# Side-chain changes in a minibinder against a nitroreductase

The target was a nitroreductase from Actinomycetes.

Target sequence: MGILTPVAIKIGSQAWMPKLLPQVTWTDSHLQQLTRGRLSLLDIAGLPNLMLTVVGRKSGIPRSTPLLCVPWRGGWLIAGSHFGAPKAPVWTHNLRAADTVEVAYRRRQYTCTWRELTDAEKDKAWAHMLTVWPNYAKYTEWTDRVIPVFLLNPM

Starting binder: SELERLYNLMQEYAEAMFKLAKKVNKLMDTGSEEYDETFDELRSLAREYIAIFEKAMEVYFKLNQ

Structure prediction before any mutation:
Amino acid sequence: MGILTPVAIKIGSQAWMPKLLPQVTWTDSHLQQLTRGRLSLLDIAGLPNLMLTVVGRKSGIPRSTPLLCVPWRGGWLIAGSHFGAPKAPVWTHNLRAADTVEVAYRRRQYTCTWRELTDAEKDKAWAHMLTVWPNYAKYTEWTDRVIPVFLLNPM
Amino acid sequence: SELERLYNLMQEYAEAMFKLAKKVNKLMDTGSEEYDETFDELRSLAREYIAIFEKAMEVYFKLNQ
Repeated sequence: MGILTPVAIKIGSQAWMPKLLPQVTWTDSHLQQLTRGRLSLLDIAGLPNLMLTVVGRKSGIPRSTPLLCVPWRGGWLIAGSHFGAPKAPVWTHNLRAADTVEVAYRRRQYTCTWRELTDAEKDKAWAHMLTVWPNYAKYTEWTDRVIPVFLLNPM
Repeated sequence: SELERLYNLMQEYAEAMFKLAKKVNKLMDTGSEEYDETFDELRSLAREYIAIFEKAMEVYFKLNQ
């Protein structure tokens, strides 16, 4: 193979996304934890965000992840984009197994239901999400997997 | 590589931010000028960390064109 195939180029180019994503997420999570929510990297970037806490479906242990969110219809949209990585984030699997989840948004705590949007619903929601974070469009270019979108509604 | 350099630089900033965040945590209930100064320092490093991340994303995009 003298010329890299499109698949090999895509895989090679994505080698750094798995390293970048874990570092940023891990750093933001710990900064928020240590400062009791007073510092959020997503806040500094000017992006709406929440802390999602979901019980691990296998471990039974609560896991918290800082996520970009998009306010929508009285709740928040979140995407399992993993910044275009080939594997979905673990929290998507845990979310689908949960009845309710815990959300911290703007230093307030909510118990939320969740719903995964259908493909038809995603068209309008996705257009709105792109106004908040245009790089969602790049993530769909980087992965062949379907990016799930969830609506979290406070109970 | 440029991505490796940017990744390593981000790790250095994260370590510095963690040191300041621990100090913020110790000072949190004091309301002191030292708390304010430490938190301002932390916030400044966080802005630089985000700028480096944005640069890394731009580099990453160019490699995927």

All structures and binding effects described here were computed, not measured.

1. V24A, N25G and L63I together raised predicted affinity, and this design became the parent. In a shifted pose, Gly25 made a backbone hydrogen bond to target Arg36, Ile63 rested on target Ile9, and Ala24 had no lasting contact. Binder Asp29 gained a salt bridge to target Arg38. Smaller side chains may have let the first helix settle closer, but no change was tested separately.

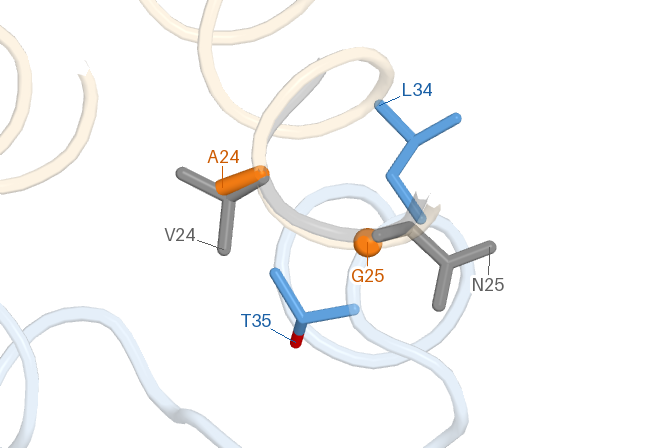
N25G and V24A near target Leu34 and Thr35, with old side chains gray, new ones orange and target residues blue. The close-ups each come from a single predicted structure, whose polar contacts are dashed; the text goes by what most predictions agree on, which may be fewer bonds.

2. With N64L, predicted affinity was about the same, and the parent was kept. Near the binder's C-terminus, Asn64 had only grazed target Lys10 and Ser13. Leucine lay against Lys10 and made a backbone hydrogen bond with it, without evident benefit.

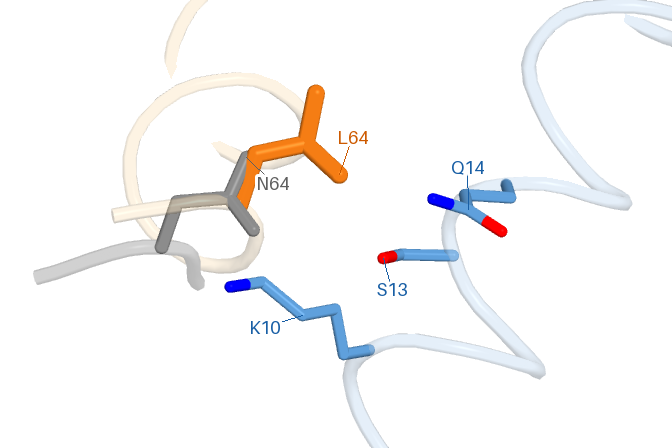
N64L with target Lys10, Ser13 and Gln14.

3. Combining A21F, R43K and F61I lowered predicted affinity. Phe21 reached target Leu31, Thr35, Leu39 and Ile44, but the binder's Gly25 lost its bond to Arg36. Lys43 lacked arginine's hydrogen bonds to the backbone of target Asp43 and Ile44, and Ile61 traded target Ala85 and Pro86 for Gly84 and Trp142. Any of these could have contributed.

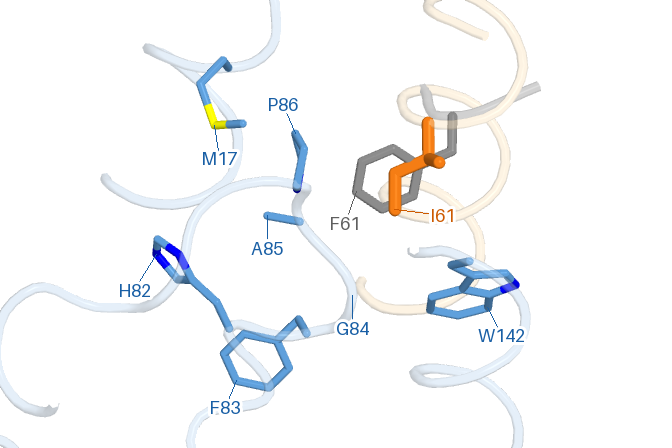
F61I with target Met17, Phe83, Gly84, Ala85, Pro86 and Trp142.

4. A21F alone gave much lower predicted affinity. The ring touched target Thr35 as well as alanine's partner, Leu34, but binder Met17, Lys22 and Gly25 lost their contacts with target Leu31, Leu34 and Arg36, respectively. A bulky residue here probably propped the first helix away. The contacts did not explain why the previous design suffered less.

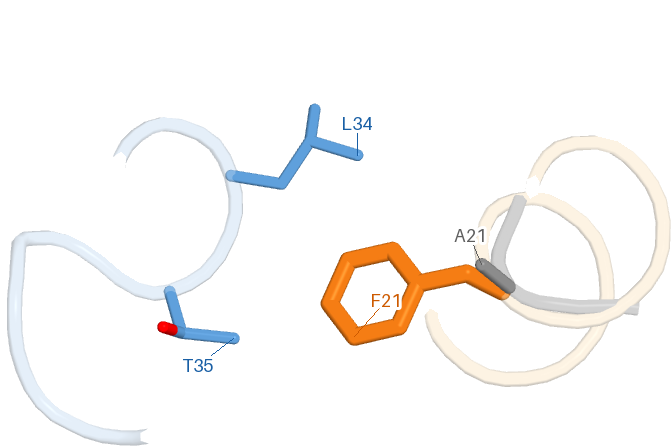
A21F with target Leu34 and Thr35.

5. Predicted affinity fell sharply with L42M, Y49N and I50L, and the binder could not be placed reliably. In the parent, Tyr49 hydrogen-bonded to target Gln23 and Thr27 while covering Val24 and Leu41. Binder Leu42 and Ile50 met target Ile44 and Leu41. Asparagine has neither tyrosine's reach nor its nonpolar face, making Y49N a plausible but unproven cause.

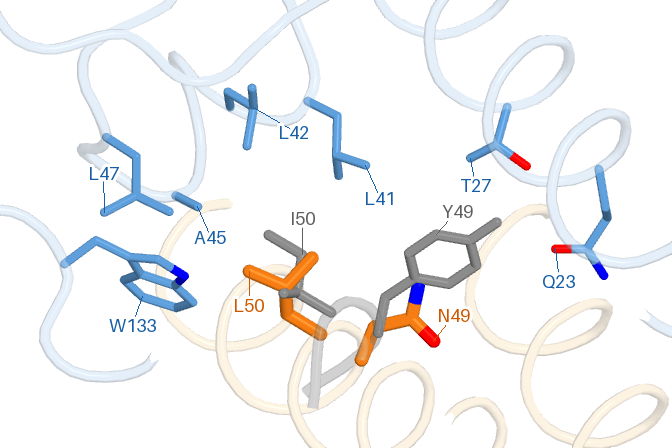
I50L and Y49N, overlaid on the parent's pose, with target Gln23, Thr27, Leu41 and Trp133.

6. F18M, K22I and E58R left predicted affinity essentially unchanged, so the parent stayed. Met18 preserved the ring's contacts with target Thr27, His30, Leu31 and Leu34 and added Trp26. Ile22 still met target Leu34, and Arg58 still met Trp142 despite the reversed charge. Packing seemed to matter more here than exact residue identity.

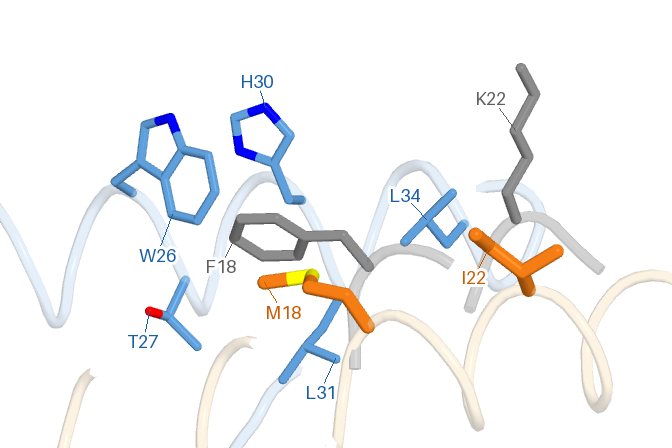
F18M and K22I with target Trp26, Thr27, His30, Leu31 and Leu34.

7. The design carrying Y35M, L42W and F61P had far lower predicted affinity and no trustworthy pose. Tyr35 had merely brushed target Leu39, whereas Leu42 had rested on Ile44 and Phe61 on Ala85 and Pro86. Tryptophan may have crowded the interface, or proline may have disrupted the second helix.

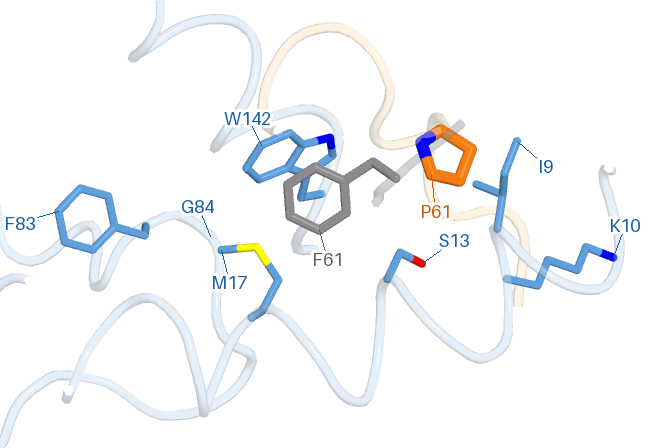
F61P with target Met17, Phe83, Gly84 and Trp142.

8. A large drop in predicted affinity followed F53K, Y60S and F61H, leaving the binding mode uncertain. Phe53 had sat among target Leu20, Leu21, Val24 and Phe83, a nonpolar site where a charge would probably be costly. Serine also removed the ring that had covered target Ser13, Gln14 and Met17, while histidine replaced the one beside Ala85 and Pro86. Their separate effects were unresolved.

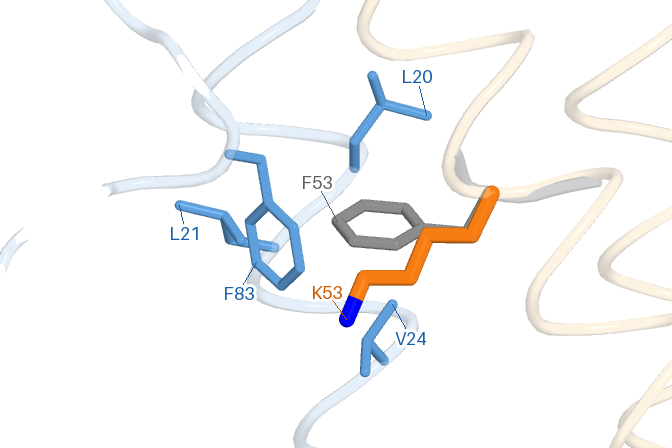
F53K, overlaid on the parent's pose, with target Leu20, Leu21, Val24 and Phe83.

9. For L3F, M28Y and R43D, predicted affinity was lower. Phe3 added target Leu20 to its contact with Trp16, and Tyr28 kept methionine's partners, Arg36 and Arg38. Asp43, however, lost arginine's bonds to the target backbone and may have been repelled by the target's own Asp43. The pose moved, and binder Phe18 parted from target Leu34.

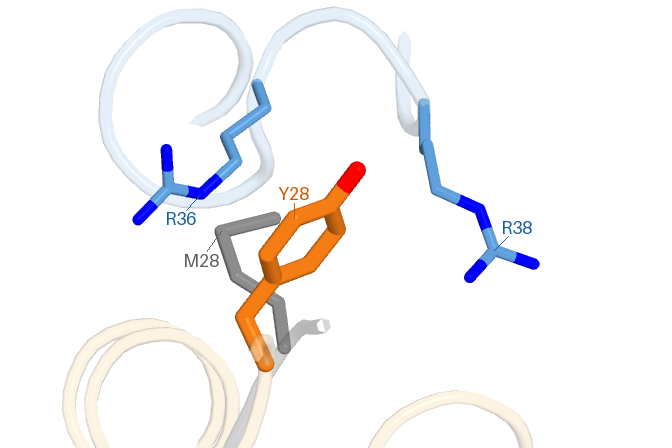
M28Y with target Arg36 and Arg38.

10. K22Y, L42D and I63M lowered predicted affinity greatly, and no dependable pose emerged. The original residues had touched target Leu34, Ile44 and Ile9, respectively. Placing a carboxylate against nonpolar Ile44 was a likely liability. Every design that replaced binder Leu42 fared this poorly, although each carried other changes.

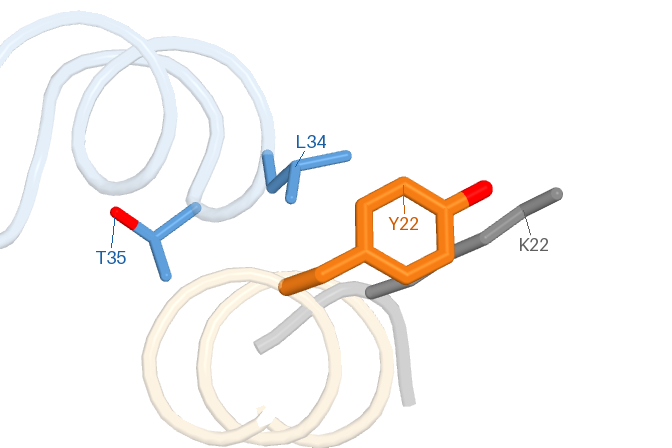
K22Y, overlaid on the parent's pose, with target Leu34 and Thr35.

11. After G25E, M28G and F61D, predicted affinity was similar to that of the parent, which was retained. Glu25 formed a salt bridge with target Arg36, and Asp61 formed one with Lys138. In the shifted pose, Gly28 lacked methionine's contacts with target Arg36 and Arg38, and binder Asp29 lost its bridge to Arg36. Gains and losses may have cancelled.

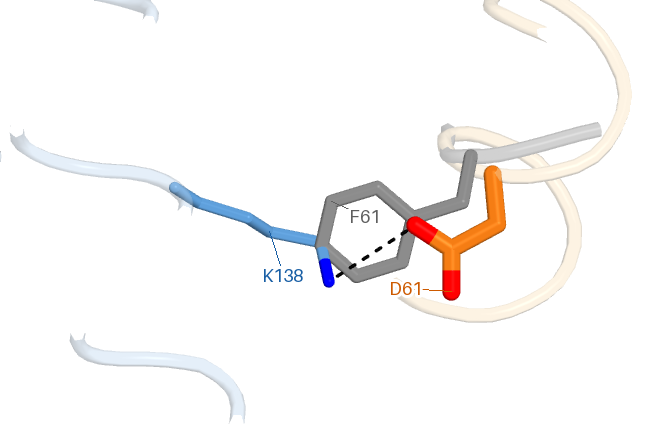
F61D with target Lys138.

12. D29W made little difference to predicted affinity and was not carried forward. In the loop between the binder's helices, Asp29 had paired with target Arg36 and Arg38, whereas tryptophan simply lay against Arg36. Binder Gly25 also lost its bond to that arginine. The salt bridges were apparently replaceable, perhaps because water competes for such charges.

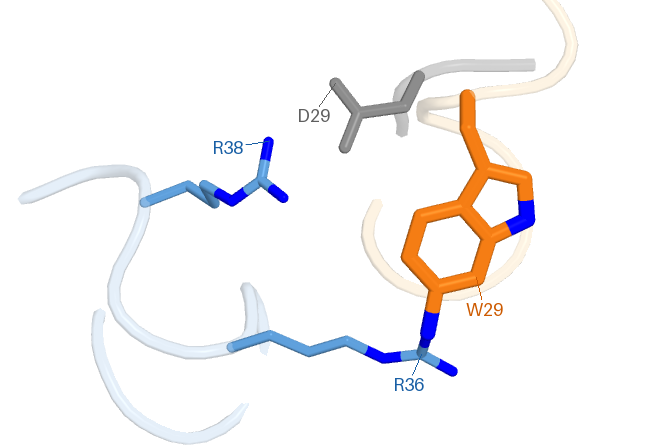
D29W with target Arg36 and Arg38.

13. Predicted affinity held steady with Y7F, and the parent remained. Phenylalanine kept tyrosine's packing on target Trp16, Lys19 and Gln23, though a backbone hydrogen bond with Gln23 disappeared. The ring alone seemed sufficient.

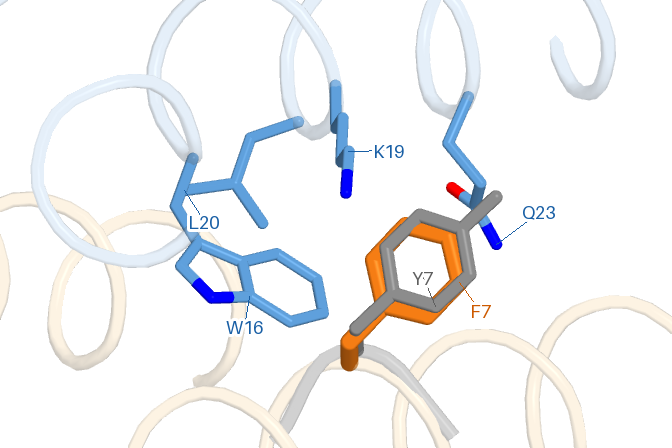
Y7F with target Trp16, Lys19, Leu20 and Gln23.

14. M28L neither raised nor lowered predicted affinity appreciably, and it was set aside. Leucine touched target Thr35 in addition to Arg36 and Arg38, while binder Asp29 lost its bridge to Arg36. This end of the first helix appeared tolerant.

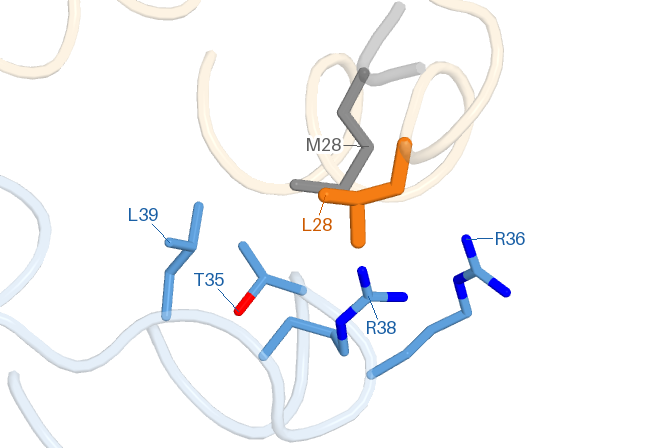
M28L with target Thr35, Arg36, Arg38 and Leu39.

15. Y7F, M28I and E54M gave higher predicted affinity and a new parent. Glu54 had hydrogen-bonded to target Asn135 and Tyr139; methionine packed against both and against Trp133 and Trp142. Ile28 moved from target Arg36 toward Leu39 while keeping Arg38, and Phe7 retained its packing. Since Y7F alone had been neutral, the gain probably involved the other changes. A flexible, nonpolar chain suits an aromatic cluster, which pointed to E54M, although it was never isolated.

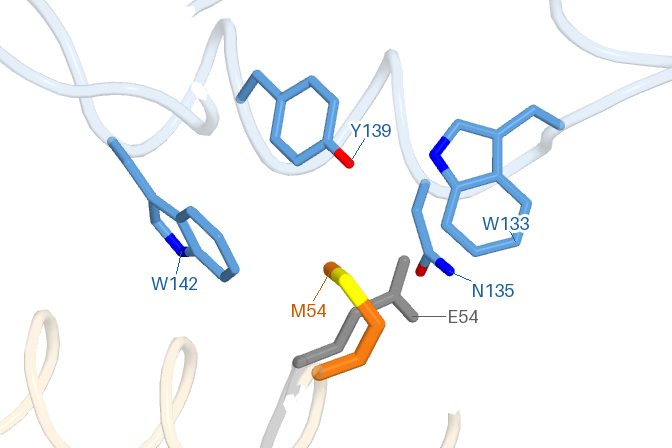
E54M with target Trp133, Asn135, Tyr139 and Trp142.

16. With F61H, predicted affinity was higher, and the change was carried forward. In this parent, Phe61 touched target Met17, Gly84 and Trp142. Histidine kept Gly84 and Trp142 and added a hydrogen bond to the backbone of target Phe83. A polar ring probably suited this site by combining packing with a bond to the loop. The result also suggested that the loss in design 8 arose from F53K or Y60S, though the parent differed.

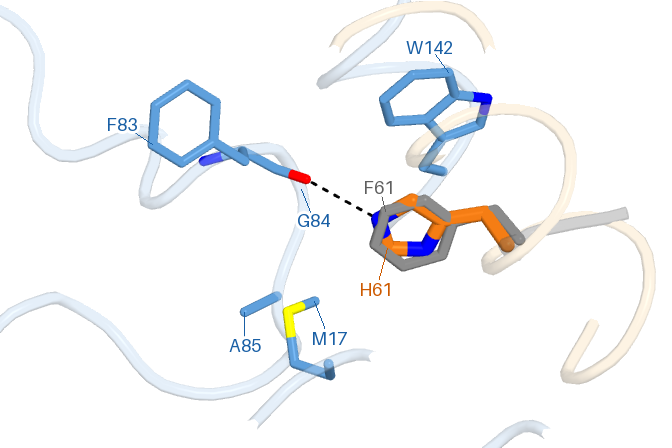
F61H with target Met17, Phe83, Gly84, Ala85 and Trp142.

17. E4Y left predicted affinity about level and was not adopted. Glu4 had rested against target Trp16, but tyrosine only skimmed it. An aromatic residue near the binder's N-terminus did not by itself produce stacking.

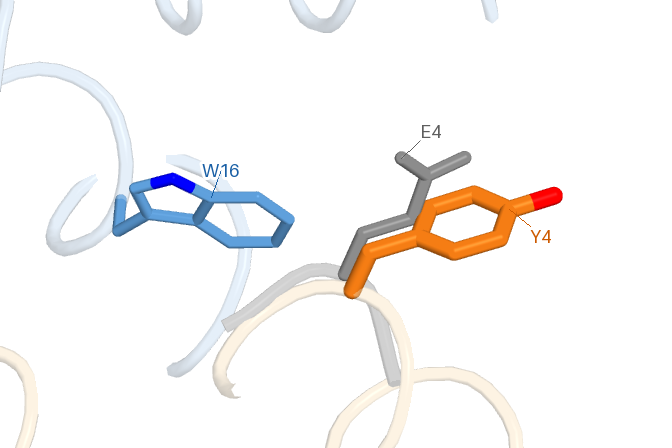
E4Y with target Trp16.

Design 16 was the best overall, with a confidently modelled interface and far higher predicted affinity than the starting binder. It carried Y7F, V24A, N25G, M28I, E54M, F61H and L63I.

Final binder: SELERLFNLMQEYAEAMFKLAKKAGKLIDTGSEEYDETFDELRSLAREYIAIFMKAMEVYHKINQ

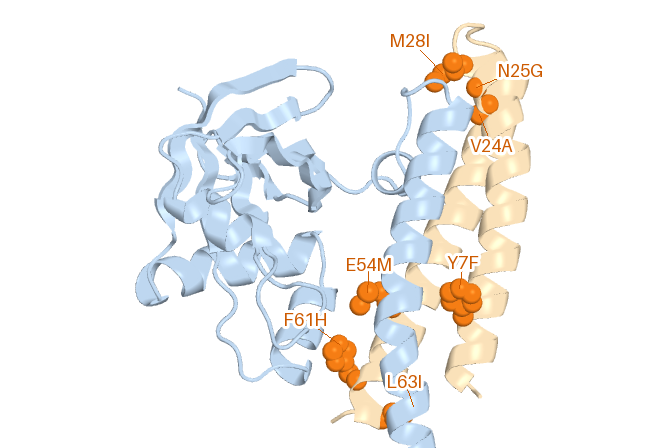
The final complex, with the target pale blue, the binder pale orange and side chains that differ from the start as orange spheres.

The predictions favored a largely nonpolar interface with well-placed hydrogen bonds. On the binder's second helix, that meant Phe53 among target Leu20, Leu21, Val24 and Phe83; Tyr49 bonded to target Gln23 and Thr27; and aliphatic Leu42 and Ile50 against target Ile44 and Leu41. Methionine at binder position 54 fitted the target's aromatic cluster, and Arg43 reached the backbone of target Asp43 and Ile44. These preferences rested on combined changes, whereas the benefit of His61, bonded to the backbone of target Phe83, was shown alone.

On the first helix, the predictions favored a ring at position 7 beside target Trp16, a sizeable nonpolar residue at 18 against target Leu31 and Leu34, and a small one at 21. Binder positions 4, 28, 29 and 64 were permissive, and new salt bridges brought no net gain. The clearest thing to avoid was bulk at binder position 21. Less certainly, the predictions argued against charge at 42 or 53, tryptophan at 42, an acid at 43, losing the ring at 49 or 60, and proline at 61.